# Nanobody swaps against a LexA family protein

The target is a LexA family protein from an unclassified Polynucleobacter.

Target sequence: MTNTLNPDFSSHIFEQHFDIDGFLIANKAATYFFRVGSNAMAQAGINSGDRLVVDRSIKAKNRDTVVAVHEGQFLVRRLHVSNGRVELAAESEGYPLISLDSDEQLDIWGVVVGLVRKL

Starting nanobody, numbered sequentially like the target: QVQLQESGGGLVQAGGSLRLSCAASGTSFSILWMGWYRQAPGKERELVAGITDDGNTNYADSVKSRFTISRDNAKNTVYLQMNSLKPEDTAVYYCAALIFTGGLRRYWGQGTQVTVSS

Co-folded model of the target and the binder:
Amino acid sequence: MTNTLNPDFSSHIFEQHFDIDGFLIANKAATYFFRVGSNAMAQAGINSGDRLVVDRSIKAKNRDTVVAVHEGQFLVRRLHVSNGRVELAAESEGYPLISLDSDEQLDIWGVVVGLVRKL
Amino acid sequence: QVQLQESGGGLVQAGGSLRLSCAASGTSFSILWMGWYRQAPGKERELVAGITDDGNTNYADSVKSRFTISRDNAKNTVYLQMNSLKPEDTAVYYCAALIFTGGLRRYWGQGTQVTVSS
């Protein structure tokens, strides 16, 4: 039996003071902001015009969202590693899967750790 | 610089067991995938088993149910438990890993011979 005479605020918390830089940035010297230029990651909630918080000191892991360099272009993709294969996947229709089938190095510029969007 | 070191190969009778291990060493790296390939004389190298950093495993059909891959993340080591060995399993076994050091690249061990006598 809950007390219904007072509003329950436990699911919603008001914060008057919030350190957005401290929330988003773990390693300031290695952190960069990357402006998204495509909708390749739209189904992951990343839209053209967004700023990504990118940390170059983090070692990439399977399933990270990464900024990669492919064919001279910066791309934002999901990193998939399975069965000895490396793939950069978009999370939106109309973007081809990028597969690395050789022993060539995949150039991962940084790991995406946050998103900033001004409405 | 990252290096892979295999151990555990050898000569064994059919029906026997071996356990291979492969340890990654170096500085400032993370391992996204480790696995085992094998190559018999005159044949192409084939993937035998692999495991991702989150523990998802995959096996070649020819070794399924007989071989088990596992990893110890604290030691950066992968193991291949090979049971019910057959003469057809005779090959050089190579450890491989997909390792991030600033870029993502495949690394290979030197190989270890497994010989299964009938």

All structures and binding outcomes are computed predictions, untested by experiment.

## CDR3 and CDR1 contacts

The first mutant is Phe100Leu+Gly103Leu+Arg106Tyr, in CDR3. Phe100 packs on target Lys59 and Ile108, Gly103 grazes target Gln105 and Leu106, and Arg106 hydrogen-bonds to the target backbone at Gly84 and Ser102. Predicted binding improves, making this the running best. The new Leu100 adds target Ala60, Leu103 packs on Gln105 and Asp107, and Tyr106 keeps the Gly84 bond while covering Gly84, Asp101 and Ser102. Broader packing probably helps, though no single swap can be credited.

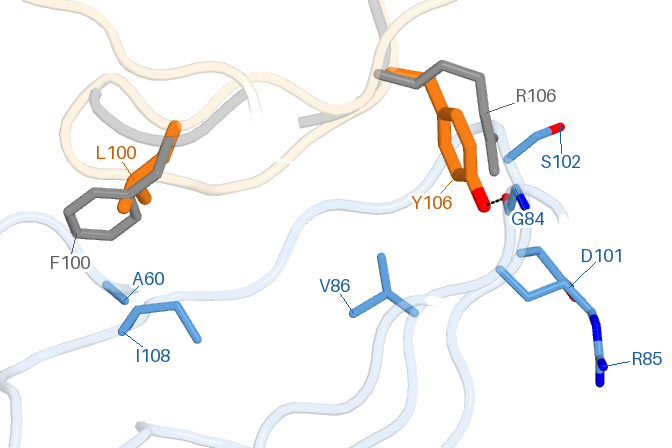
Arg106Tyr and Phe100Leu near target Ala60, Gly84, Ser102 and Ile108, with old side chains gray, new ones orange and target residues blue. Throughout, dashed lines are the polar contacts of just the one model drawn; the discussion ignores those that don't recur across predictions.

Leu32Lys changes a CDR1 leucine resting on target Lys61 and Val81. Built from the running best, this variant is predicted to bind far more weakly. It has no reliable placement, perhaps because it puts a positive charge beside a lysine and a nonpolar valine.

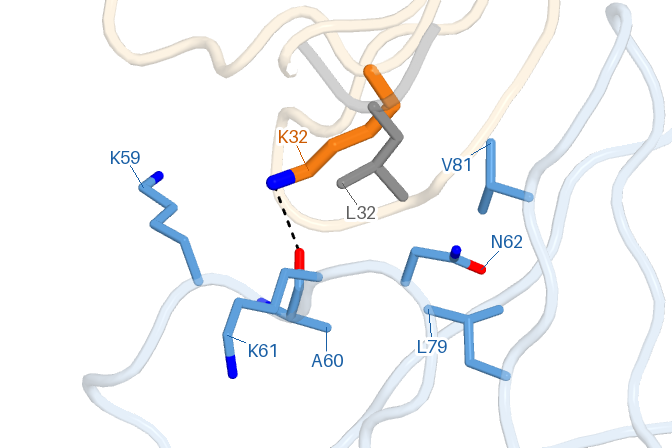
Leu32Lys with target Lys61 and Val81.

## Position 98 and the Val81–Val86 hairpin

Leu98Ile alters a CDR3 residue that touches only target Val86. The computed effect on binding is an improvement, and the swap is carried forward. Ile98 reaches target Val81, Gly84, Arg85 and Val86, and nanobody Tyr106 gains packing and a hydrogen bond at Val86, although Phe29 loses its backbone bond to target Lys59. Branching nearer the backbone seems to fit this surface better.

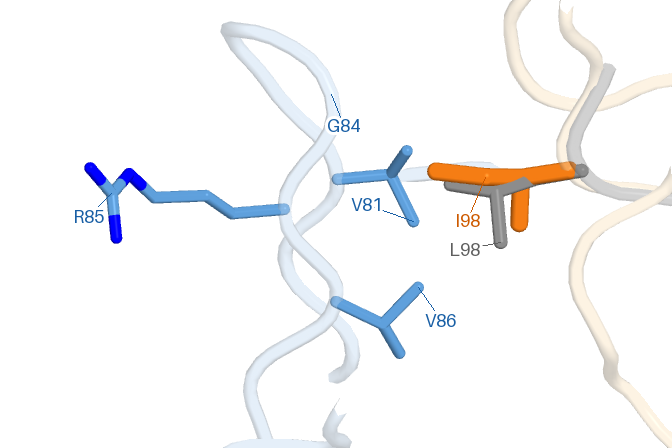
Leu98Ile with target Val81, Gly84, Arg85 and Val86.

Ile98Ser puts a small polar group against those same target residues. Computed against the running best, the outcome is strongly negative. Ser98 hydrogen-bonds to the Gly84 backbone, but the pose shifts, and nanobody Asn58 and Leu100 lose packing. One hydrogen bond apparently cannot replace the nonpolar bulk.

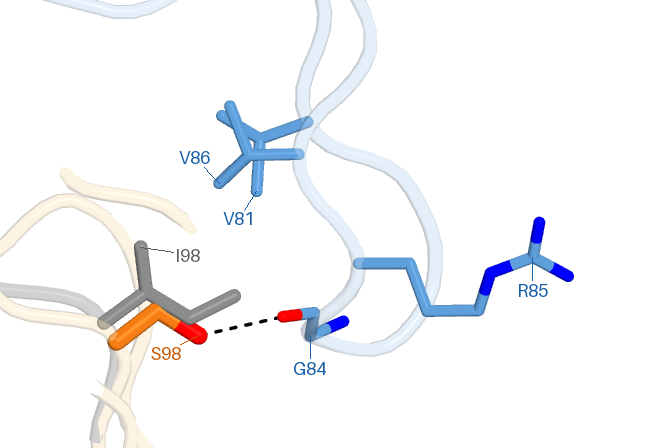
Ile98Ser with target Val81, Gly84 and Val86.

## Loop contacts around Val81

In Trp33Asn+Thr101Glu+Leu103Asn, the CDR1 tryptophan covers target Val81, Asn83 and Gly84, Thr101 brushes Lys59, and Leu103 lies on Gln105 and Asp107. This mutant is a clear loser in predicted binding. No dependable pose emerges; removing the broad indole ring is a plausible cause, but is not isolated.

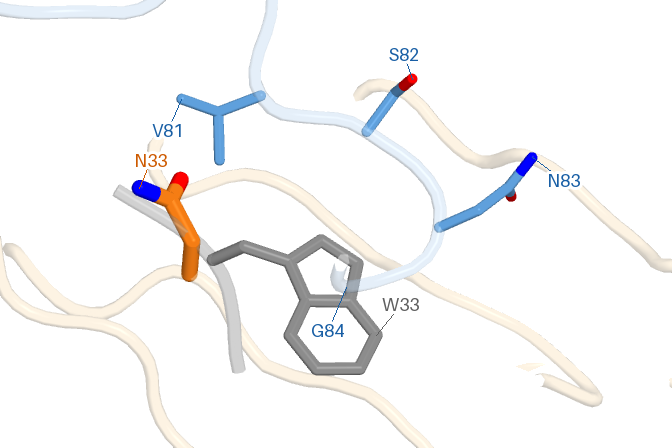
Trp33Asn with target Val81, Asn83 and Gly84.

Leu32Phe+Trp33Ile+Asp54Ser changes both CDR1 residues on target Val81, plus a CDR2 aspartate just reaching Asn62 and Arg63. The variant is modelled as much weaker than the running best. Its placement is uncertain even though both CDR1 positions stay hydrophobic, so shape may matter too.

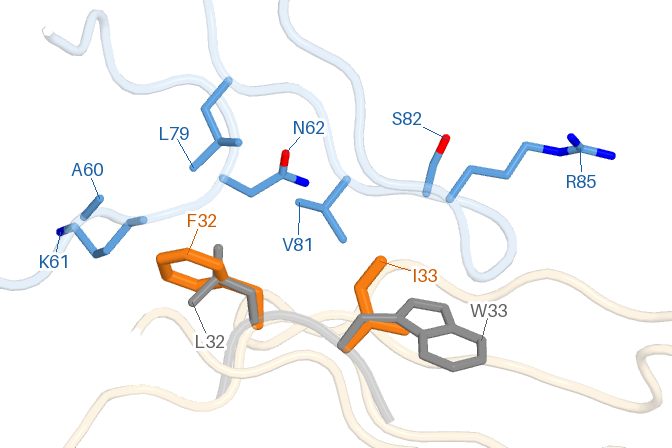
Leu32Phe and Trp33Ile, laid onto the earlier design's pose, with target Lys61, Leu79 and Val81.

## CDR3 and the Lys59 edge

Tyr106Gly removes a side chain that hydrogen-bonds to the target's Gly84 and Val86 backbone and also packs on its Leu100, Asp101 and Ser102. The predicted effect is neutral, and tyrosine stays. Gly106 only grazes Ser102, while nanobody Leu104 gains target Leu79 and Asn58 loses packing on Asn83. The contacts do not explain why so large a deletion is tolerated.

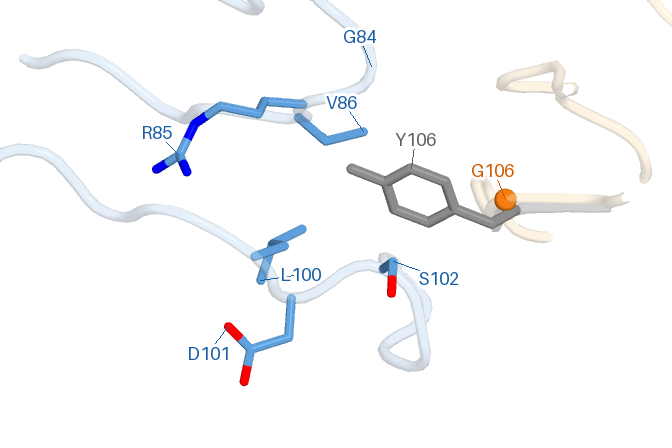
Tyr106Gly with target Gly84, Val86, Leu100 and Ser102.

Ser30Val+Thr52Val+Leu100Gly replaces a serine skimming target Lys59 and Ala60, a threonine skimming Asn62, Val81 and Ser82, and a leucine packed on Lys59 and Ala60. Computed binding falls far below the running best. Val30 packs on target Lys59 and Lys61, and Val52 on Asn62, but Gly100 holds no stable contact. Nanobody Ile98 and Tyr106 also lose contacts, suggesting that glycine may loosen CDR3.

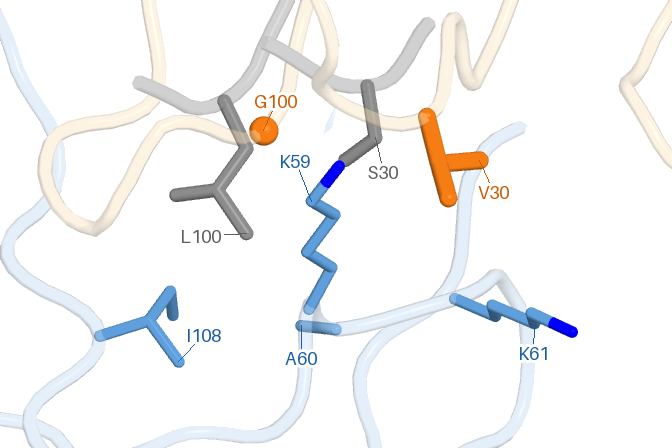
Ser30Val and Leu100Gly with target Lys59, Ala60 and Lys61.

Leu100Asp+Leu104Ile changes that same leucine and another that packs on target Val86 and Leu106, pairing backbones with the latter. The mutant ranks as a loser in predicted binding. Asp100 touches Lys59 and bonds to the Ala60 backbone, while Ile104 keeps its contacts and adds Leu79 and Ile108. Nanobody Leu32 gains target Leu79, but Tyr106 loses its Val86 bond. The cost of desolvating aspartate may outweigh the added packing.

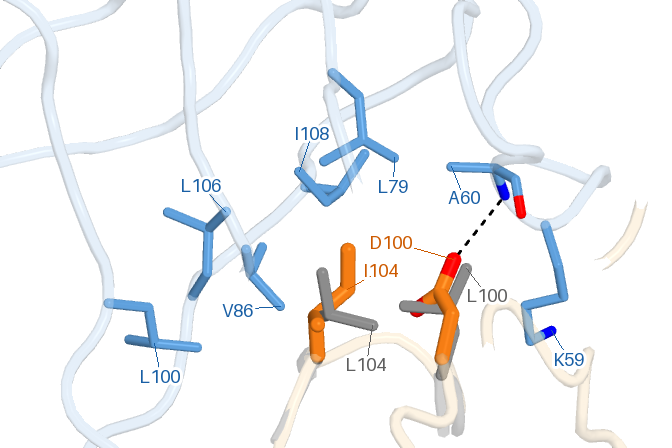
Leu104Ile and Leu100Asp with target Lys59, Ala60, Val86 and Leu106.

Ser30Pro+Asp54His alters two light contacts, with target Lys59 and Ala60 and with Asn62 and Arg63, respectively. This variant is expected to bind far more weakly than the running best. It finds no convincing pose: proline may distort CDR1, or losing the acid near Arg63 may matter.

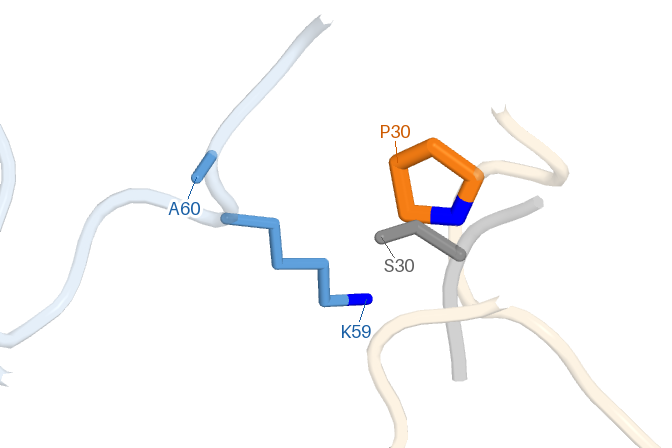
Ser30Pro with target Lys59 and Ala60.

Leu103Glu+Tyr106Asn replaces the leucine on target Gln105 and Asp107 and the tyrosine spanning Gly84 to Ser102. The modelled effect is a large reduction in binding. Glu103 bonds to Gln105 but leaves Asp107, Asn106 holds only Ser102, and nanobody Asn58 loses packing. Since glycine is tolerated at 106, repulsion between Glu103 and target Asp107 is the likelier explanation, though unproven.

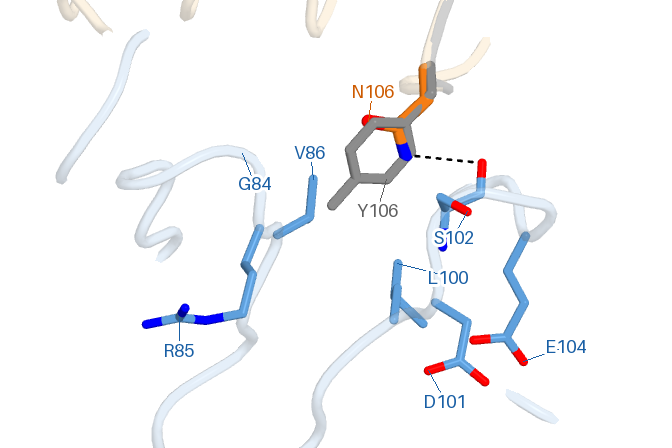
Tyr106Asn with target Gly84, Val86 and Ser102.

## The hydrophobic patch and its neighbors

Ile98Gln changes the residue lying across target Val81, Gly84, Arg85 and Val86. The computed outcome against the running best is sharply negative. No trustworthy pose remains, and together with serine this suggests that polar groups suit the site poorly.

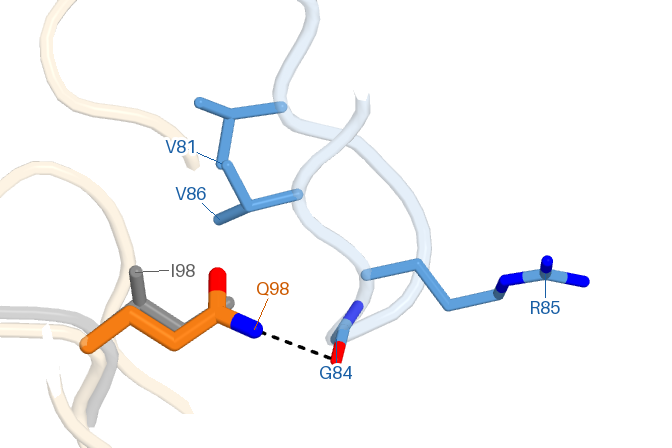
Ile98Gln with target Val81, Gly84 and Val86.

Trp33Asn+Asp53Asn+Leu100Asp alters the ring over target Val81, Asn83 and Gly84, a CDR2 hydrogen bond to the Asn62 backbone, and the leucine on Lys59 and Ala60. By prediction, it loses heavily. The nanobody cannot be placed reliably, plausibly because two nonpolar contacts disappear together.

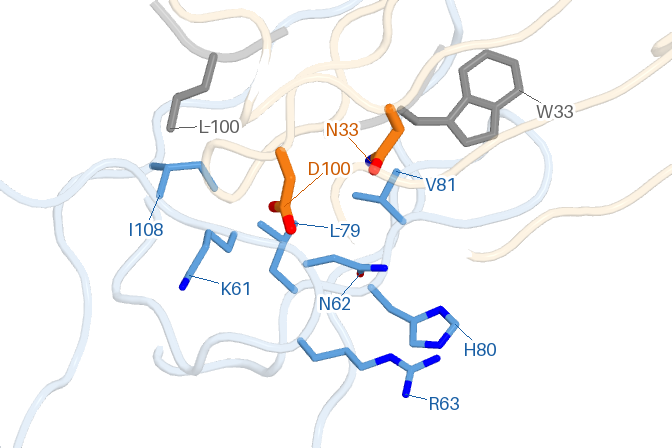
Leu100Asp and Trp33Asn, laid onto the earlier design's pose, with target Lys61, Asn62, Val81 and Ile108.

Leu32Lys+Leu104Ile+Arg105Ala changes residues that pack on target Val81, on Val86 and Leu106, and on Gln105, respectively. The variant is a far weaker predicted binder than the running best. Its pose is unresolved, as with Leu32Lys alone, so that swap could account for the loss.

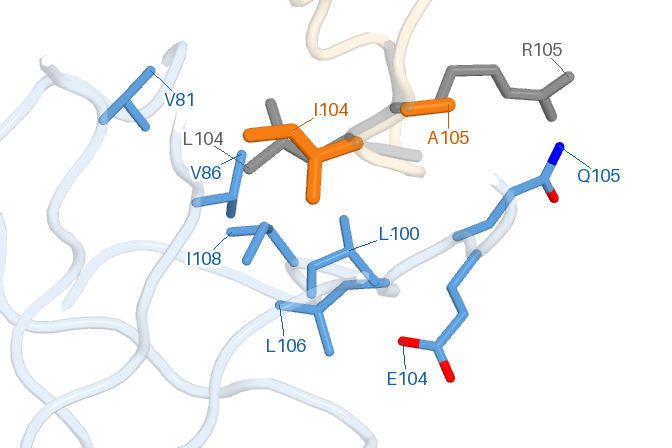
Leu104Ile and Arg105Ala with target Val86, Gln105 and Leu106.

Leu32Tyr+Thr52Val+Asp54Gln replaces the leucine on target Val81 and two CDR2 residues loosely touching the region around Asn62. The computed effect is a steep drop in binding. No firm pose results; an aromatic ring may be too bulky at 32, though the CDR2 swaps could contribute.

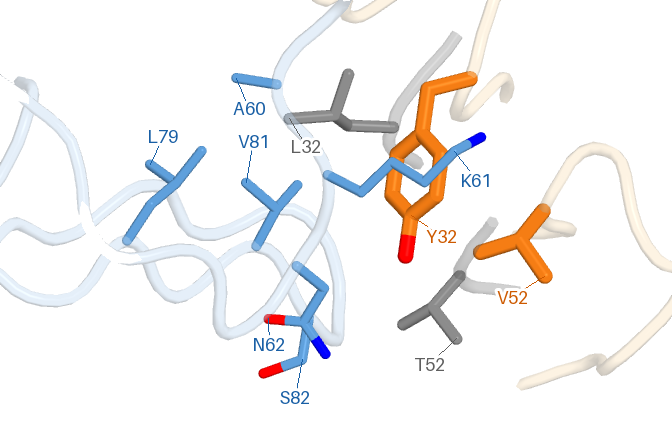
Leu32Tyr and Thr52Val with target Asn62, Val81 and Ser82.

## Contacts across the three CDRs

Tyr106Leu removes the ring and hydroxyl that engage target Gly84, Val86 and Leu100 through Ser102. Computed binding is level with the running best, which is retained. Nanobody Leu106 touches only Ser102, and again Leu104 gains target Leu79 while Asn58 loses packing. The tyrosine's contacts appear dispensable.

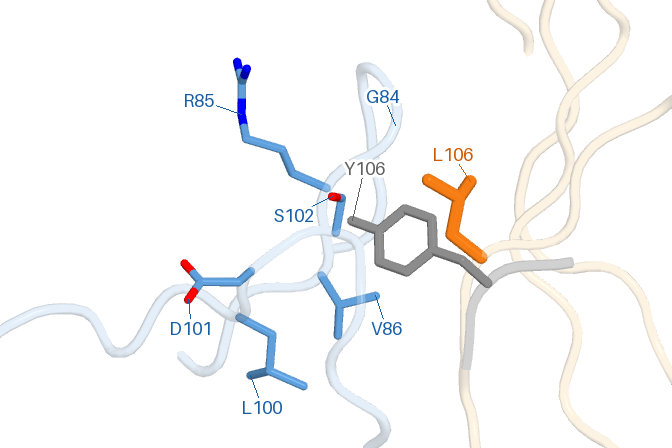
Tyr106Leu with target Gly84, Val86 and Ser102.

Ser30Arg+Asn58Glu changes the serine grazing target Lys59 and Ala60 and a CDR2 asparagine that packs on and hydrogen-bonds to Asn83. The pair is a predicted winner and becomes the running best. Arg30 bonds to the Lys59 backbone and packs along Lys59 and Lys61, while Glu58 bonds to the Asn83 backbone and packs on Ser82 and Asn83. Longer reach probably helps, but the two contributions cannot be separated.

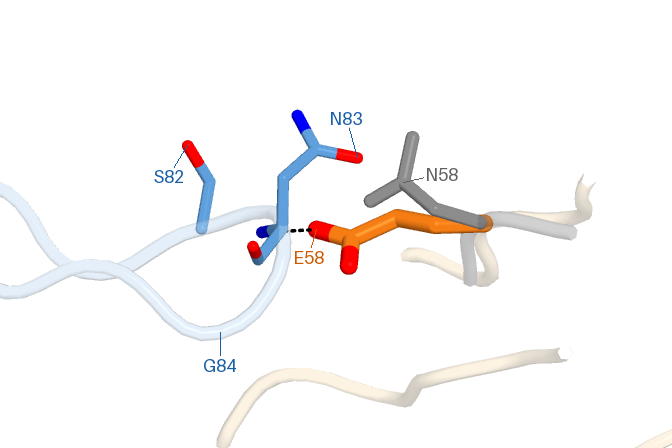
Asn58Glu with target Ser82, Asn83 and Gly84.

Leu32Lys is tried in this new background, where the leucine touches target Lys61 and Val81. The variant is predicted to be much weaker. It again lacks a credible pose, so the added contacts apparently cannot offset a charge here.

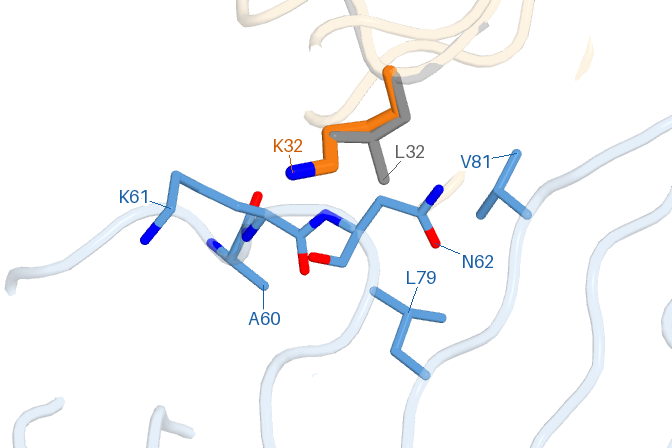
Leu32Lys, laid onto the earlier design's pose, with target Lys61 and Val81.

Ser28Asn alters a CDR1 residue at the fringe of target Lys59. Its modelled effect is neutral, and serine is kept. Asn28 makes equally little contact, probably lying too far out to matter.

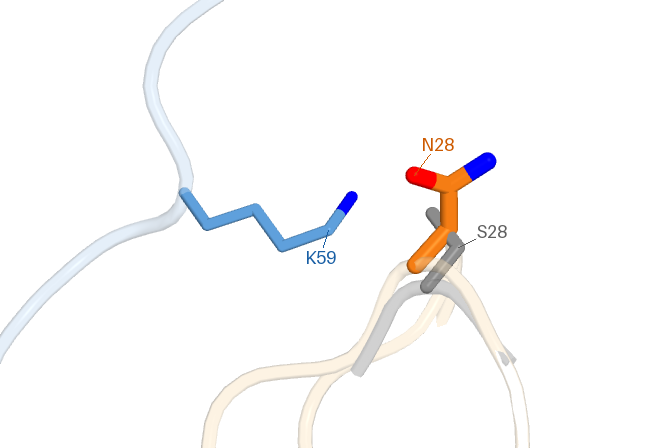
Ser28Asn with target Lys59.

## What the target wants from a binder

The best design carries Ser30Arg+Asn58Glu+Leu98Ile+Phe100Leu+Gly103Leu+Arg106Tyr. Its interface is modelled with confidence, and its predicted binding is far better than the starting nanobody's.

Final sequence: QVQLQESGGGLVQAGGSLRLSCAASGTSFRILWMGWYRQAPGKERELVAGITDDGNTEYADSVKSRFTISRDNAKNTVYLQMNSLKPEDTAVYYCAAIILTGLLRYYWGQGTQVTVSS

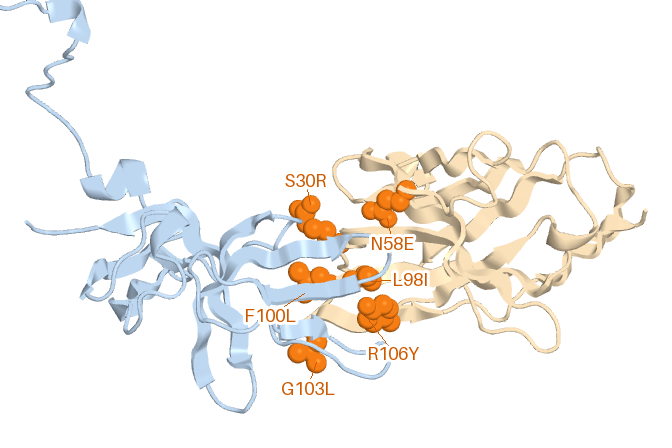
The whole final complex, with the target pale blue, the nanobody pale orange and side chains that differ from the start as orange spheres.

The predictions favor nonpolar cover over target Val81, Gly84 and Val86, supplied by nanobody Leu32, Trp33 and Ile98. Single swaps support leucine over lysine at 32 and isoleucine at 98, while Trp33 is changed only in combinations. The best design also keeps leucines at 100, 103 and 104, the last pairing backbones with target Leu106.

At the rim, the models favor long polar side chains that both pack and reach the target backbone, as Arg30 and Glu58 do. Nanobody Asp53 bonds to the target Asn62 backbone and Asp54 forms a salt bridge with Arg63, though neither is tested alone. Positions 28 and 106 tolerate the single swaps tried.

The predictions argue most clearly against lysine at 32 and polar residues at 98. With less certainty, they also disfavor aromatics at 32, smaller residues at 33, glycine or aspartate at 100, polar or acidic residues at 103, and proline at 30.